# Designing a nanobody against Rpo11

The target is DNA-directed RNA polymerase subunit Rpo11 from a Thermoplasmatota archaeon: MESNVLTNTSKQLELEVIDEDETLLNPLIQVLLTYDDVDYASVITKHPSAPSRILYLRLISGAKAKPTDLLKKAVKQVKKETETFKKELEKAFK

The starting nanobody, numbered sequentially along its chain, is: QVQLVESGGGLVQAGGSLRLSCAASGISEGILIMAWYRQDPGKQRALVARIWDNGRTVYDDSVKGRFTISRDNAKNTVHLQMNSLKPEDTAVYYCNAVLAYTTDWYWGQGTQVTVSS

Predicted structure:
């Protein structure tokens, strides 16, 4: 997975993610949408045949956090949830 | 497929009240978010109020204490009680729903709210 920042302002982030589809990005969007400061978050496909997706994140006008900080928080949350699931599987297969 | 049908907009004097309603149909999974957005000419739609499936809410600072969002999970409806209306509340208001698993976004066609001074 490779990524490119297309837009990064105080309220908006557009991140191009290469060689990924919505399956891996959807967990990030689901977590982002639970945050109070998030106005809009989605995965955008500019070209259906292209190998890249755009992660778009917009914050409300009164947001104090930066879009990149919330994305980093969401990534950490997804990693934590994955590790918790792995531990539960290990317990079940003892 | 999924349709959002809004109602309750109209013309009202400053200080008055309106209640917006939106019903979602064609839903095949849970709805994570129901919300109201507004659009001013030449600007992007902006969040007014949001309610999650667990009842948690967020309001834009300009409407706190005046607007109340509520949700009926059984009917997949969302309401916006708009009190103490001001001329600056004049806008087209859009109902929004975001699905729980796919995170697909759906929008209503918009309802005009006009507040006269």
């Amino acid at each position: 997975m490779e990524s490119n920042v297309l837009t990064n302002t105080s309220k908006q982030l557009e991140l191009e993610v290469i060689d990924e589809d919505e399956t891996l990005l959807n967990p990030l969007i689901q977590v982002l949408l639970t945050y109070d400061d998030v106005d809009y978050a989605s995965v955008i496909t500019k070209h259906p045949s292209a190998p890249s997706r755009i992660l778009y994140l917009r914050l409300i006008s009164g947001a104090k956090a930066k879009p990149t900080d919330l994305l980093k928080k969401a990534v950490k949350q997804v990693k934590k949830e994955t590790e918790t699931f792995k531990k539960e599987l290990e317990k079940a297969f003892k | 497929q999924v349709q959002l049908v809004e109602s309750g907009g109209g013309l009202v004097q400053a200080g008055g009240s309106l209640r917006l309603s939106c019903a979602a149909s064609g839903i095949s999974e849970g709805i994570l978010i129901m919300a109201w957005y507004r659009q001013d000419p030449g600007k992007q739609r902006a969040l007014v109020a949001r309610i999650w499936d667990n009842g948690r809410t967020v309001y834009d600072d300009s409407v706190k204490g005046r607007f109340t969002i509520s949700r009926d999970n059984a009917k997949n409806t969302v309401h916006l009680q708009m009190n103490s209306l001001k001329p600056e509340d004049t806008a087209v208001y859009y109902c929004n729903a975001v699905l729980a698993y796919t995170t697909d976004w759906y929008w209503g066609q918009g309802t005009q709210v006009t507040v006269s001074s």

All structures and outcomes here are computed predictions, and no affinity has been measured.

## CDR3 and the target's helical face

What happens when the binder takes isoleucine in place of Leu32, glycine in place of Ala100, histidine in place of Thr102 and asparagine in place of Thr103? The variant ranks worse, with no reliable binding pose, so the starting design remains the running best. Three of these positions only graze the target, but Thr103 in CDR3 rests against target Ile29, Gln30 and Leu33. Asparagine may be too polar for that patch.

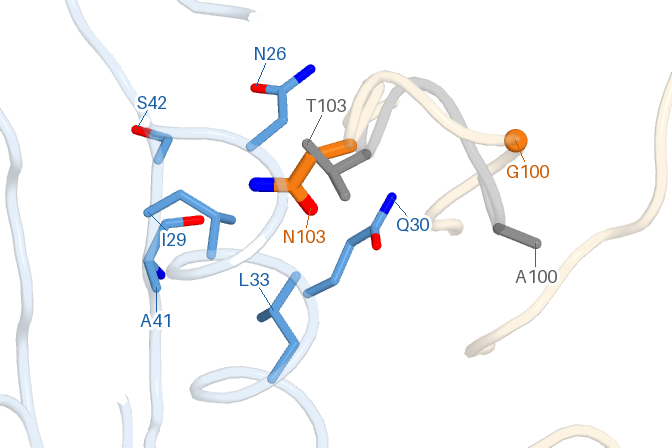
Asn103 and Gly100 overlaid on the earlier pose near target Ile29, Gln30 and Leu33, with old side chains gray, new ones orange and target residues blue. Throughout, dashed lines are the polar contacts of just the one model drawn; some don't hold up in repeat predictions, and the text doesn't count them.

How about phenylalanine in place of Leu32 and valine in place of Thr103? The modelled interface improves, making this the running best. In CDR1, Leu32 only brushed target Leu33, whereas Phe32 lies against target Gln30. Valine swaps threonine's hydroxyl for a methyl and now contacts target Asn26, Ile29 and Gln30, plausibly a better nonpolar fit. The binder also gains backbone hydrogen bonds from Leu47, Ala100 and Thr102 to target Asp39, Gln30 and Asn26 respectively, while losing one each from Tyr37 and Tyr101. Either replacement could be responsible.

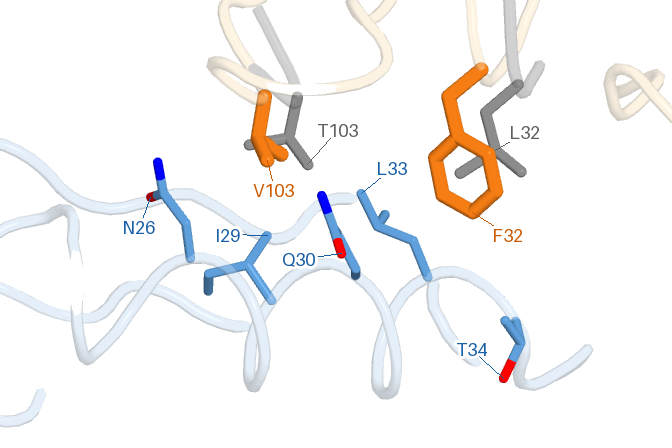
Val103 and Phe32 beside target Asn26, Ile29 and Gln30.

What follows from glycine in place of Trp52, leucine in place of Val103 and aspartate in place of Trp105? This is a far poorer predicted binder, without a dependable pose, and it is discarded. Both tryptophans cover target Leu33. Trp52 in CDR2 also hydrogen-bonds to that residue's backbone and touches target Thr34, while Trp105 reaches target Tyr40 and Ala41. Removing both rings probably strips away much of the nonpolar contact.

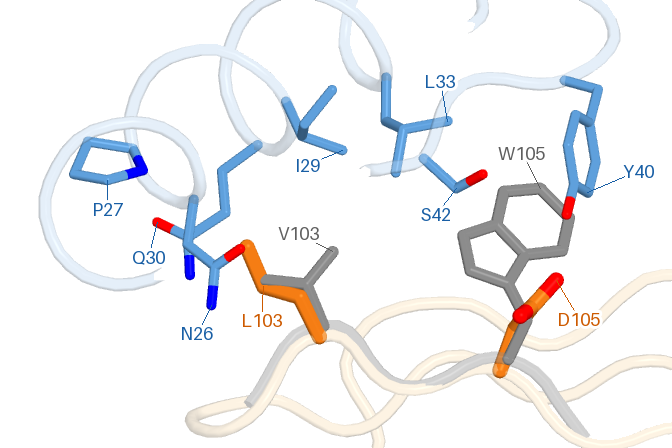
Leu103 and Asp105 overlaid on the earlier pose near target Ile29, Leu33 and Tyr40.

Does the binder benefit from tyrosine in place of Arg56, histidine in place of Tyr101 and glutamine in place of Val103? It ranks far worse and finds no convincing pose. Arg56 in CDR2 forms a salt bridge with target Asp36, which tyrosine cannot, and glutamine brings a long polar group to valine's compact site. Tyr101 has little contact to lose.

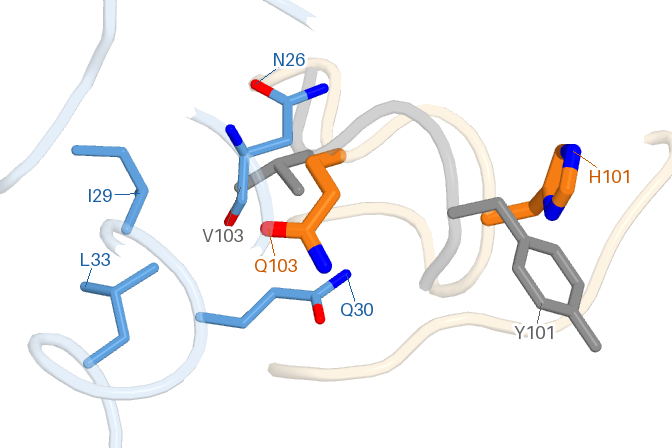
Gln103 and His101 overlaid on the earlier pose near target Asn26, Ile29 and Gln30.

## CDR2 and the target's backbone

What comes of tyrosine in place of Arg50 and arginine in place of Thr102? The modelled interface deteriorates sharply, leaving the placement uncertain. Arg50 in CDR2 hydrogen-bonds to the backbone of target Val38 and Asp39. Arginine's branched tip can serve several carbonyls at once, an arrangement a single hydroxyl is unlikely to reproduce. Thr102 bonds through its backbone, so that replacement is harder to interpret.

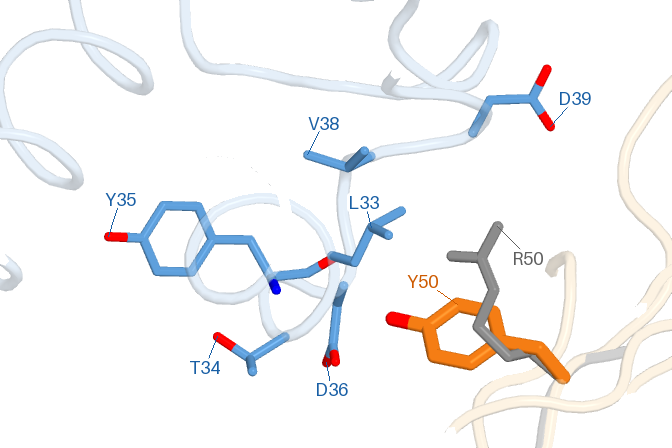
Tyr50 overlaid on the earlier pose near target Val38 and Asp39.

How does the design fare with alanine in place of Trp52, lysine in place of Tyr101, threonine in place of Val103 and glutamine in place of Trp105? It ranks far worse, with no trustworthy pose. Threonine worked at 103 in the starting design, so the likelier cause is again the removal of both rings from around target Leu33.

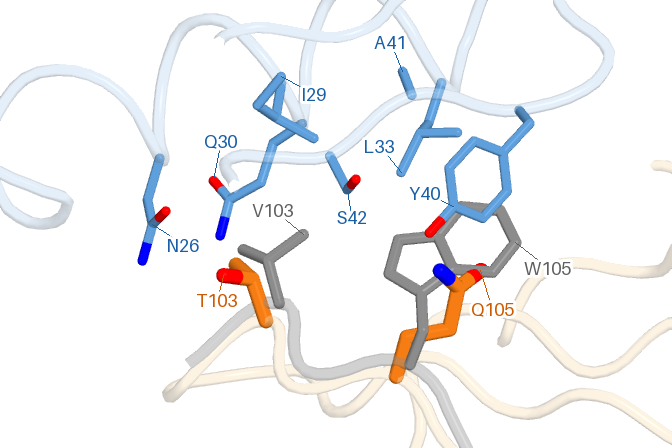
Gln105 and Thr103 overlaid on the earlier pose near target Ile29, Leu33 and Tyr40.

## Around target Gln30 and Leu33

What about phenylalanine in place of Ala100 and glycine in place of Val103? The pair is expected to hurt badly, and no clear pose emerges. Ala100's backbone bonds to target Gln30, so a large ring may crowd that approach, while glycine removes the side chain that meets target Ile29.

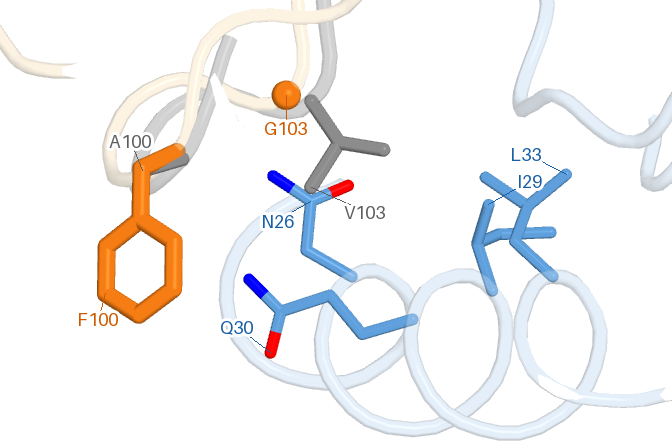
Gly103 and Phe100 overlaid on the earlier pose near target Ile29 and Gln30.

Where does phenylalanine in place of Ile33, with glycine in place of Trp52, lead? The result is a much poorer predicted binder that cannot be placed reliably. Both original residues touch target Leu33, and added bulk in CDR1 apparently cannot make up for a missing side chain in CDR2. The running best is still the Phe32 and Val103 design.

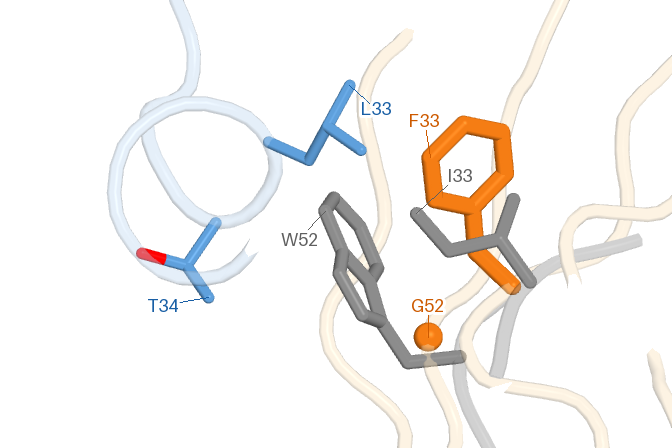
Phe33 and Gly52 with target Leu33 and Thr34.

What is the effect of leucine in place of Ile33, isoleucine in place of Val58, asparagine in place of Asp104 and histidine in place of Trp105? The variant ranks better and becomes the running best. Binder positions 33 and 58 keep their contacts with target Leu33 and Asp36 respectively, and binder Val98 now touches target Leu33 too. His105 still lies against target Leu33 and Tyr40 and bonds to the backbone of target Ala41, so a smaller ring seems sufficient. Position 104 makes no lasting contact either way, though removing its negative charge might suit this acidic target.

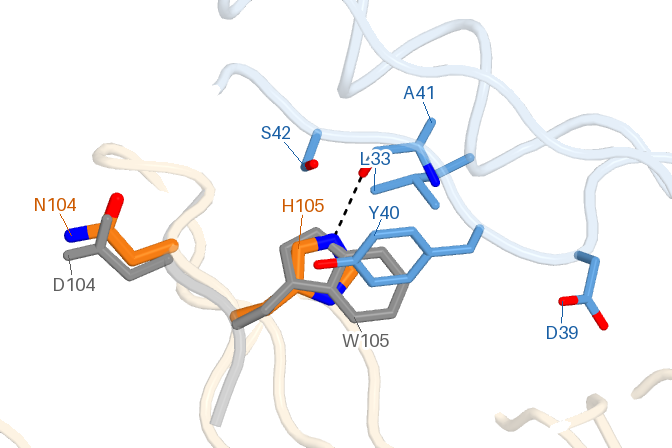
His105 and Asn104 near target Leu33, Tyr40 and Ala41.

What do phenylalanine in place of Trp52 and proline in place of Tyr101 bring? The modelled interface deteriorates greatly, and the pose becomes unreliable. Phenylalanine lacks the ring NH that can bond to target Leu33's backbone, but that bond need not be the cause. Although Tyr101 only skims target Asn26, proline could distort CDR3 between its two backbone anchors.

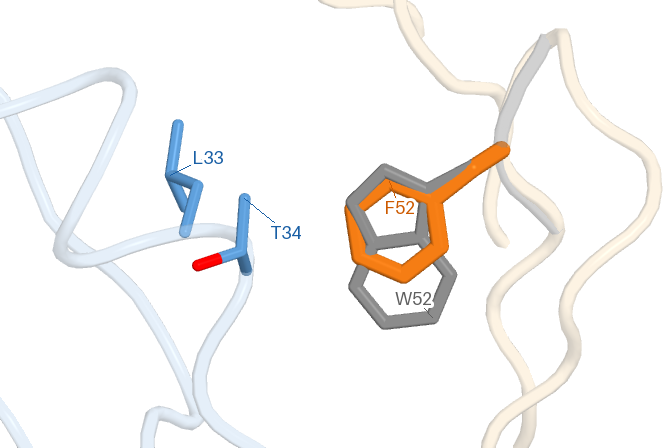
Phe52 overlaid on the earlier pose near target Leu33 and Thr34.

How do isoleucine in place of Val98 and glutamate in place of Thr102 perform? They rank far worse, although a pose survives. Ile98 keeps valine's contact with target Leu33. The backbone bond from position 102 moves from target Asn26 to Gln30, and binder Ala100 loses its own bond to Gln30. This suggests that CDR3 has slipped along the helical face.

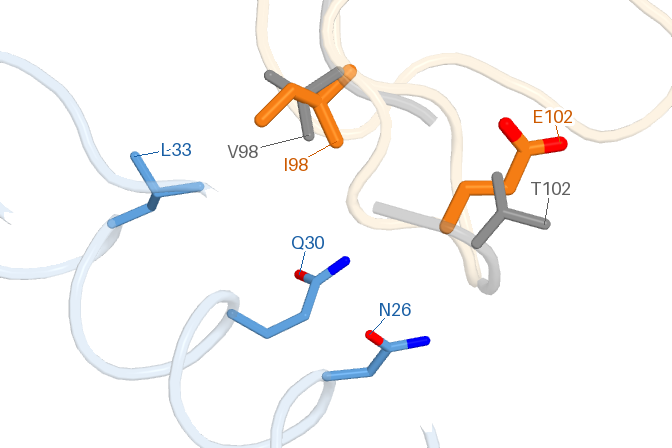
Ile98 and Glu102 near target Asn26, Gln30 and Leu33.

## CDR2 beside target Thr34

What happens with threonine in place of Ser28, leucine in place of Trp52 and lysine in place of Arg56? This is a better predicted binder, and it takes over as the running best. Leu52 keeps the contact with target Thr34 but gives up those with target Leu33, whose backbone now bonds to binder Arg50. Lys56 retains the bond to target Thr34's backbone without the Asp36 salt bridge, and binder Ile58 shifts from Asp36 to Thr34. Position 28 stays out of steady contact. Perhaps the smaller side chains let CDR2 settle around target Thr34.

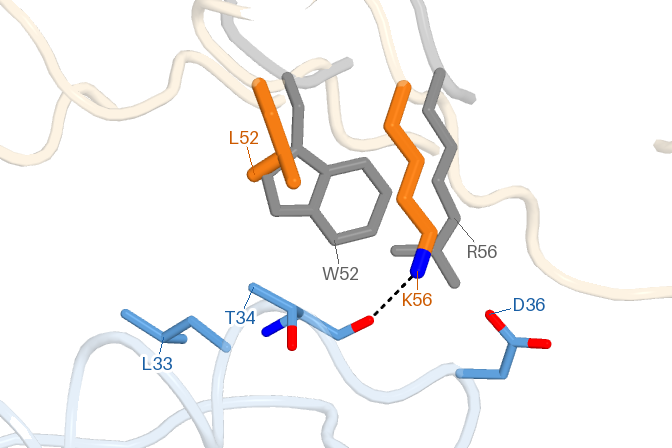
Lys56 and Leu52 near target Leu33, Thr34 and Asp36.

What of asparagine in place of the binder's Leu33, lysine in place of Arg50, phenylalanine in place of Tyr101 and glutamate in place of Thr102? The set is expected to hurt severely and yields no credible pose. Asparagine puts a polar group against target Leu33. Lysine keeps Arg50's charge but probably cannot span the backbone of target Leu33, Val38 and Asp39.

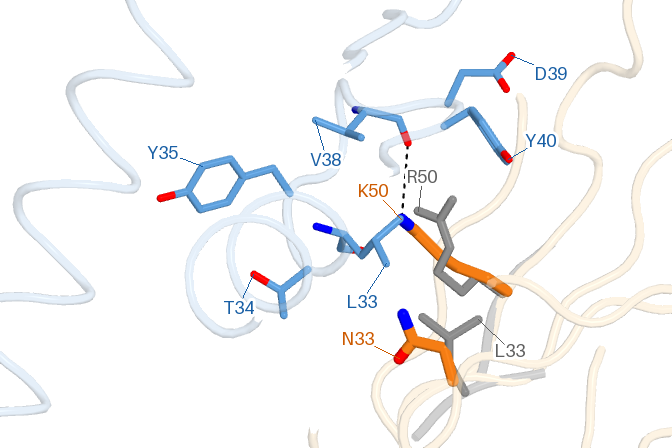
Lys50 and Asn33 with target Leu33, Val38 and Asp39.

## From the helical face to the strands

How does the binder respond to serine in place of Thr28, glutamate in place of Tyr101, glycine in place of Val103 and glutamine in place of His105? It ranks far worse while keeping a pose. Gly103 loses target Ile29 and only grazes Asn26 and Gln30. Gln105 holds the bond to target Ala41 and adds one to Tyr40, but both it and binder Val98 lose target Leu33. Ser28 and Glu101 make no steady contact. The extra hydrogen bond seems a poor trade for nonpolar packing.

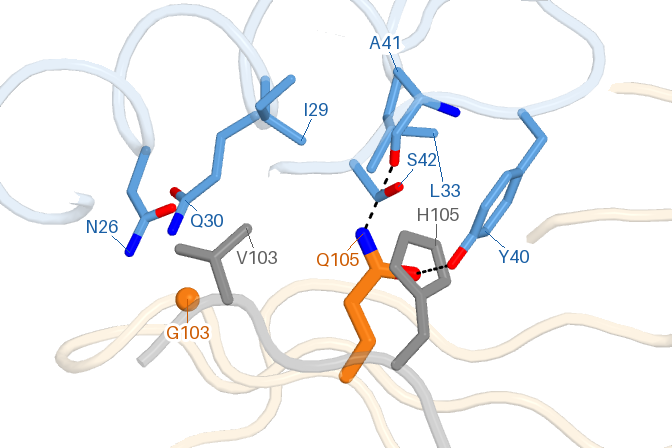
Gln105 and Gly103 near target Ile29, Leu33, Tyr40 and Ala41.

What results from tryptophan in place of Phe32, glutamine in place of Arg50 and phenylalanine in place of Ala100? The modelled interface deteriorates markedly, with no settled pose. Binder positions 32 and 100 both meet target Gln30, so enlarging them together may crowd it. Glutamine is also shorter than arginine and probably cannot maintain its three backbone partners.

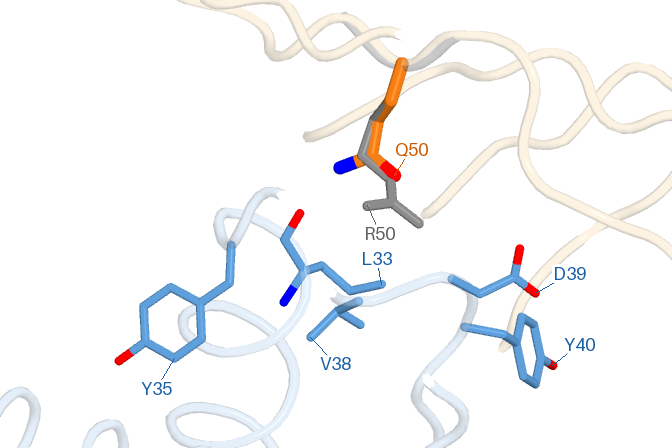
Gln50 overlaid on the earlier pose near target Leu33, Val38 and Asp39.

What about lysine in place of Arg50, tyrosine in place of Leu52, leucine in place of Ile58 and isoleucine in place of Val98? This is a far poorer predicted binder whose placement is uncertain. Both hydrophobic residues against target Thr34 change shape, as does Val98 beside target Leu33. Losing arginine's hydrogen bonds is a recurring suspect, though it is not isolated here.

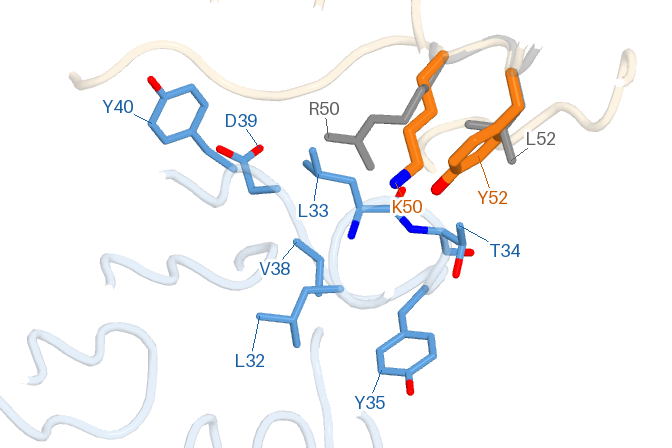
Lys50 and Tyr52 overlaid on the earlier pose near target Thr34, Val38 and Asp39.

Do aspartate in place of Asn54 and serine in place of Ala100 make a difference? The variant ranks about the same, and the running best stands. Position 54 has no steady contact before or after. Ser100 preserves the backbone bond to target Gln30, consistent with room for a small side chain, and binder Ile58 regains contact with target Asp36.

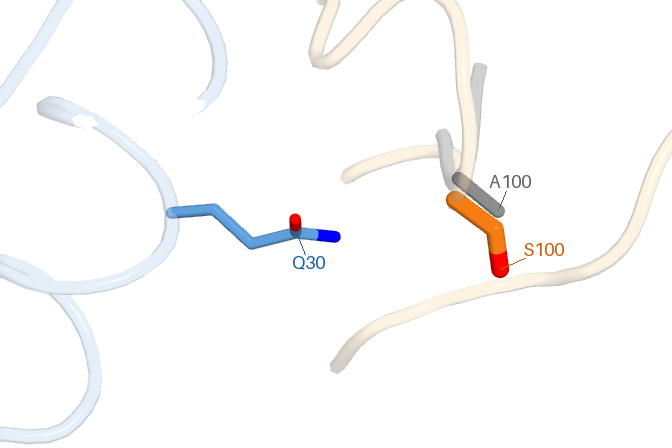
Ser100 beside target Gln30.

## What the target asks of a binder

The overall best carries the three accepted sets of replacements, ending with Thr28, Leu52 and Lys56. It ranks far better than the start, with a moderately confident predicted interface.

Its sequence is: QVQLVESGGGLVQAGGSLRLSCAASGITEGIFLMAWYRQDPGKQRALVARILDNGKTIYDDSVKGRFTISRDNAKNTVHLQMNSLKPEDTAVYYCNAVLAYTVNHYWGQGTQVTVSS

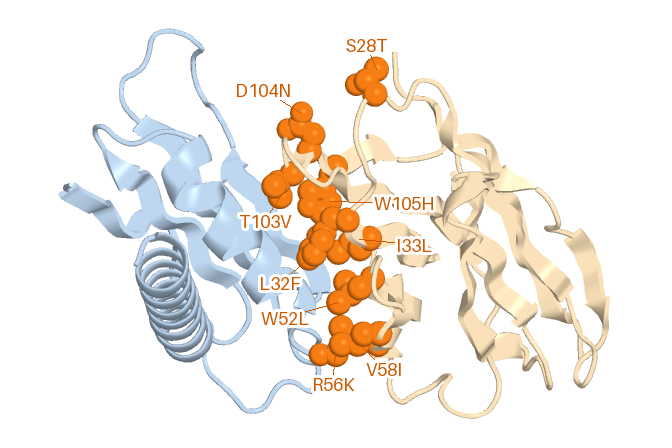
The final complex, with the target pale blue, the binder pale orange and side chains that differ from the start as orange spheres.

The predictions favor close packing against the target's helical face. Binder Leu33, Val98 and His105 surround target Leu33, Val103 meets Ile29, Phe32 meets Gln30, and Leu52 and Ile58 cover Thr34. Position 105 seems to suit a ring that can also hydrogen-bond, and position 100 a small residue.

They also favor keeping the polar anchors: binder Arg50 and Lys56 to the target's backbone, the CDR3 backbone to target Asn26 and Gln30, and framework Tyr37, Leu47 and Arg45 to target Asp39 and Arg58. The salt bridge to target Asp36 appears dispensable.

Designs fare poorly in the models when they replace Arg50, shrink position 52 to glycine or alanine, put glycine or an amide at 103, or carry phenylalanine at 100 or glutamate at 102. Each of these changes comes with others, so the warnings are inferences from combinations.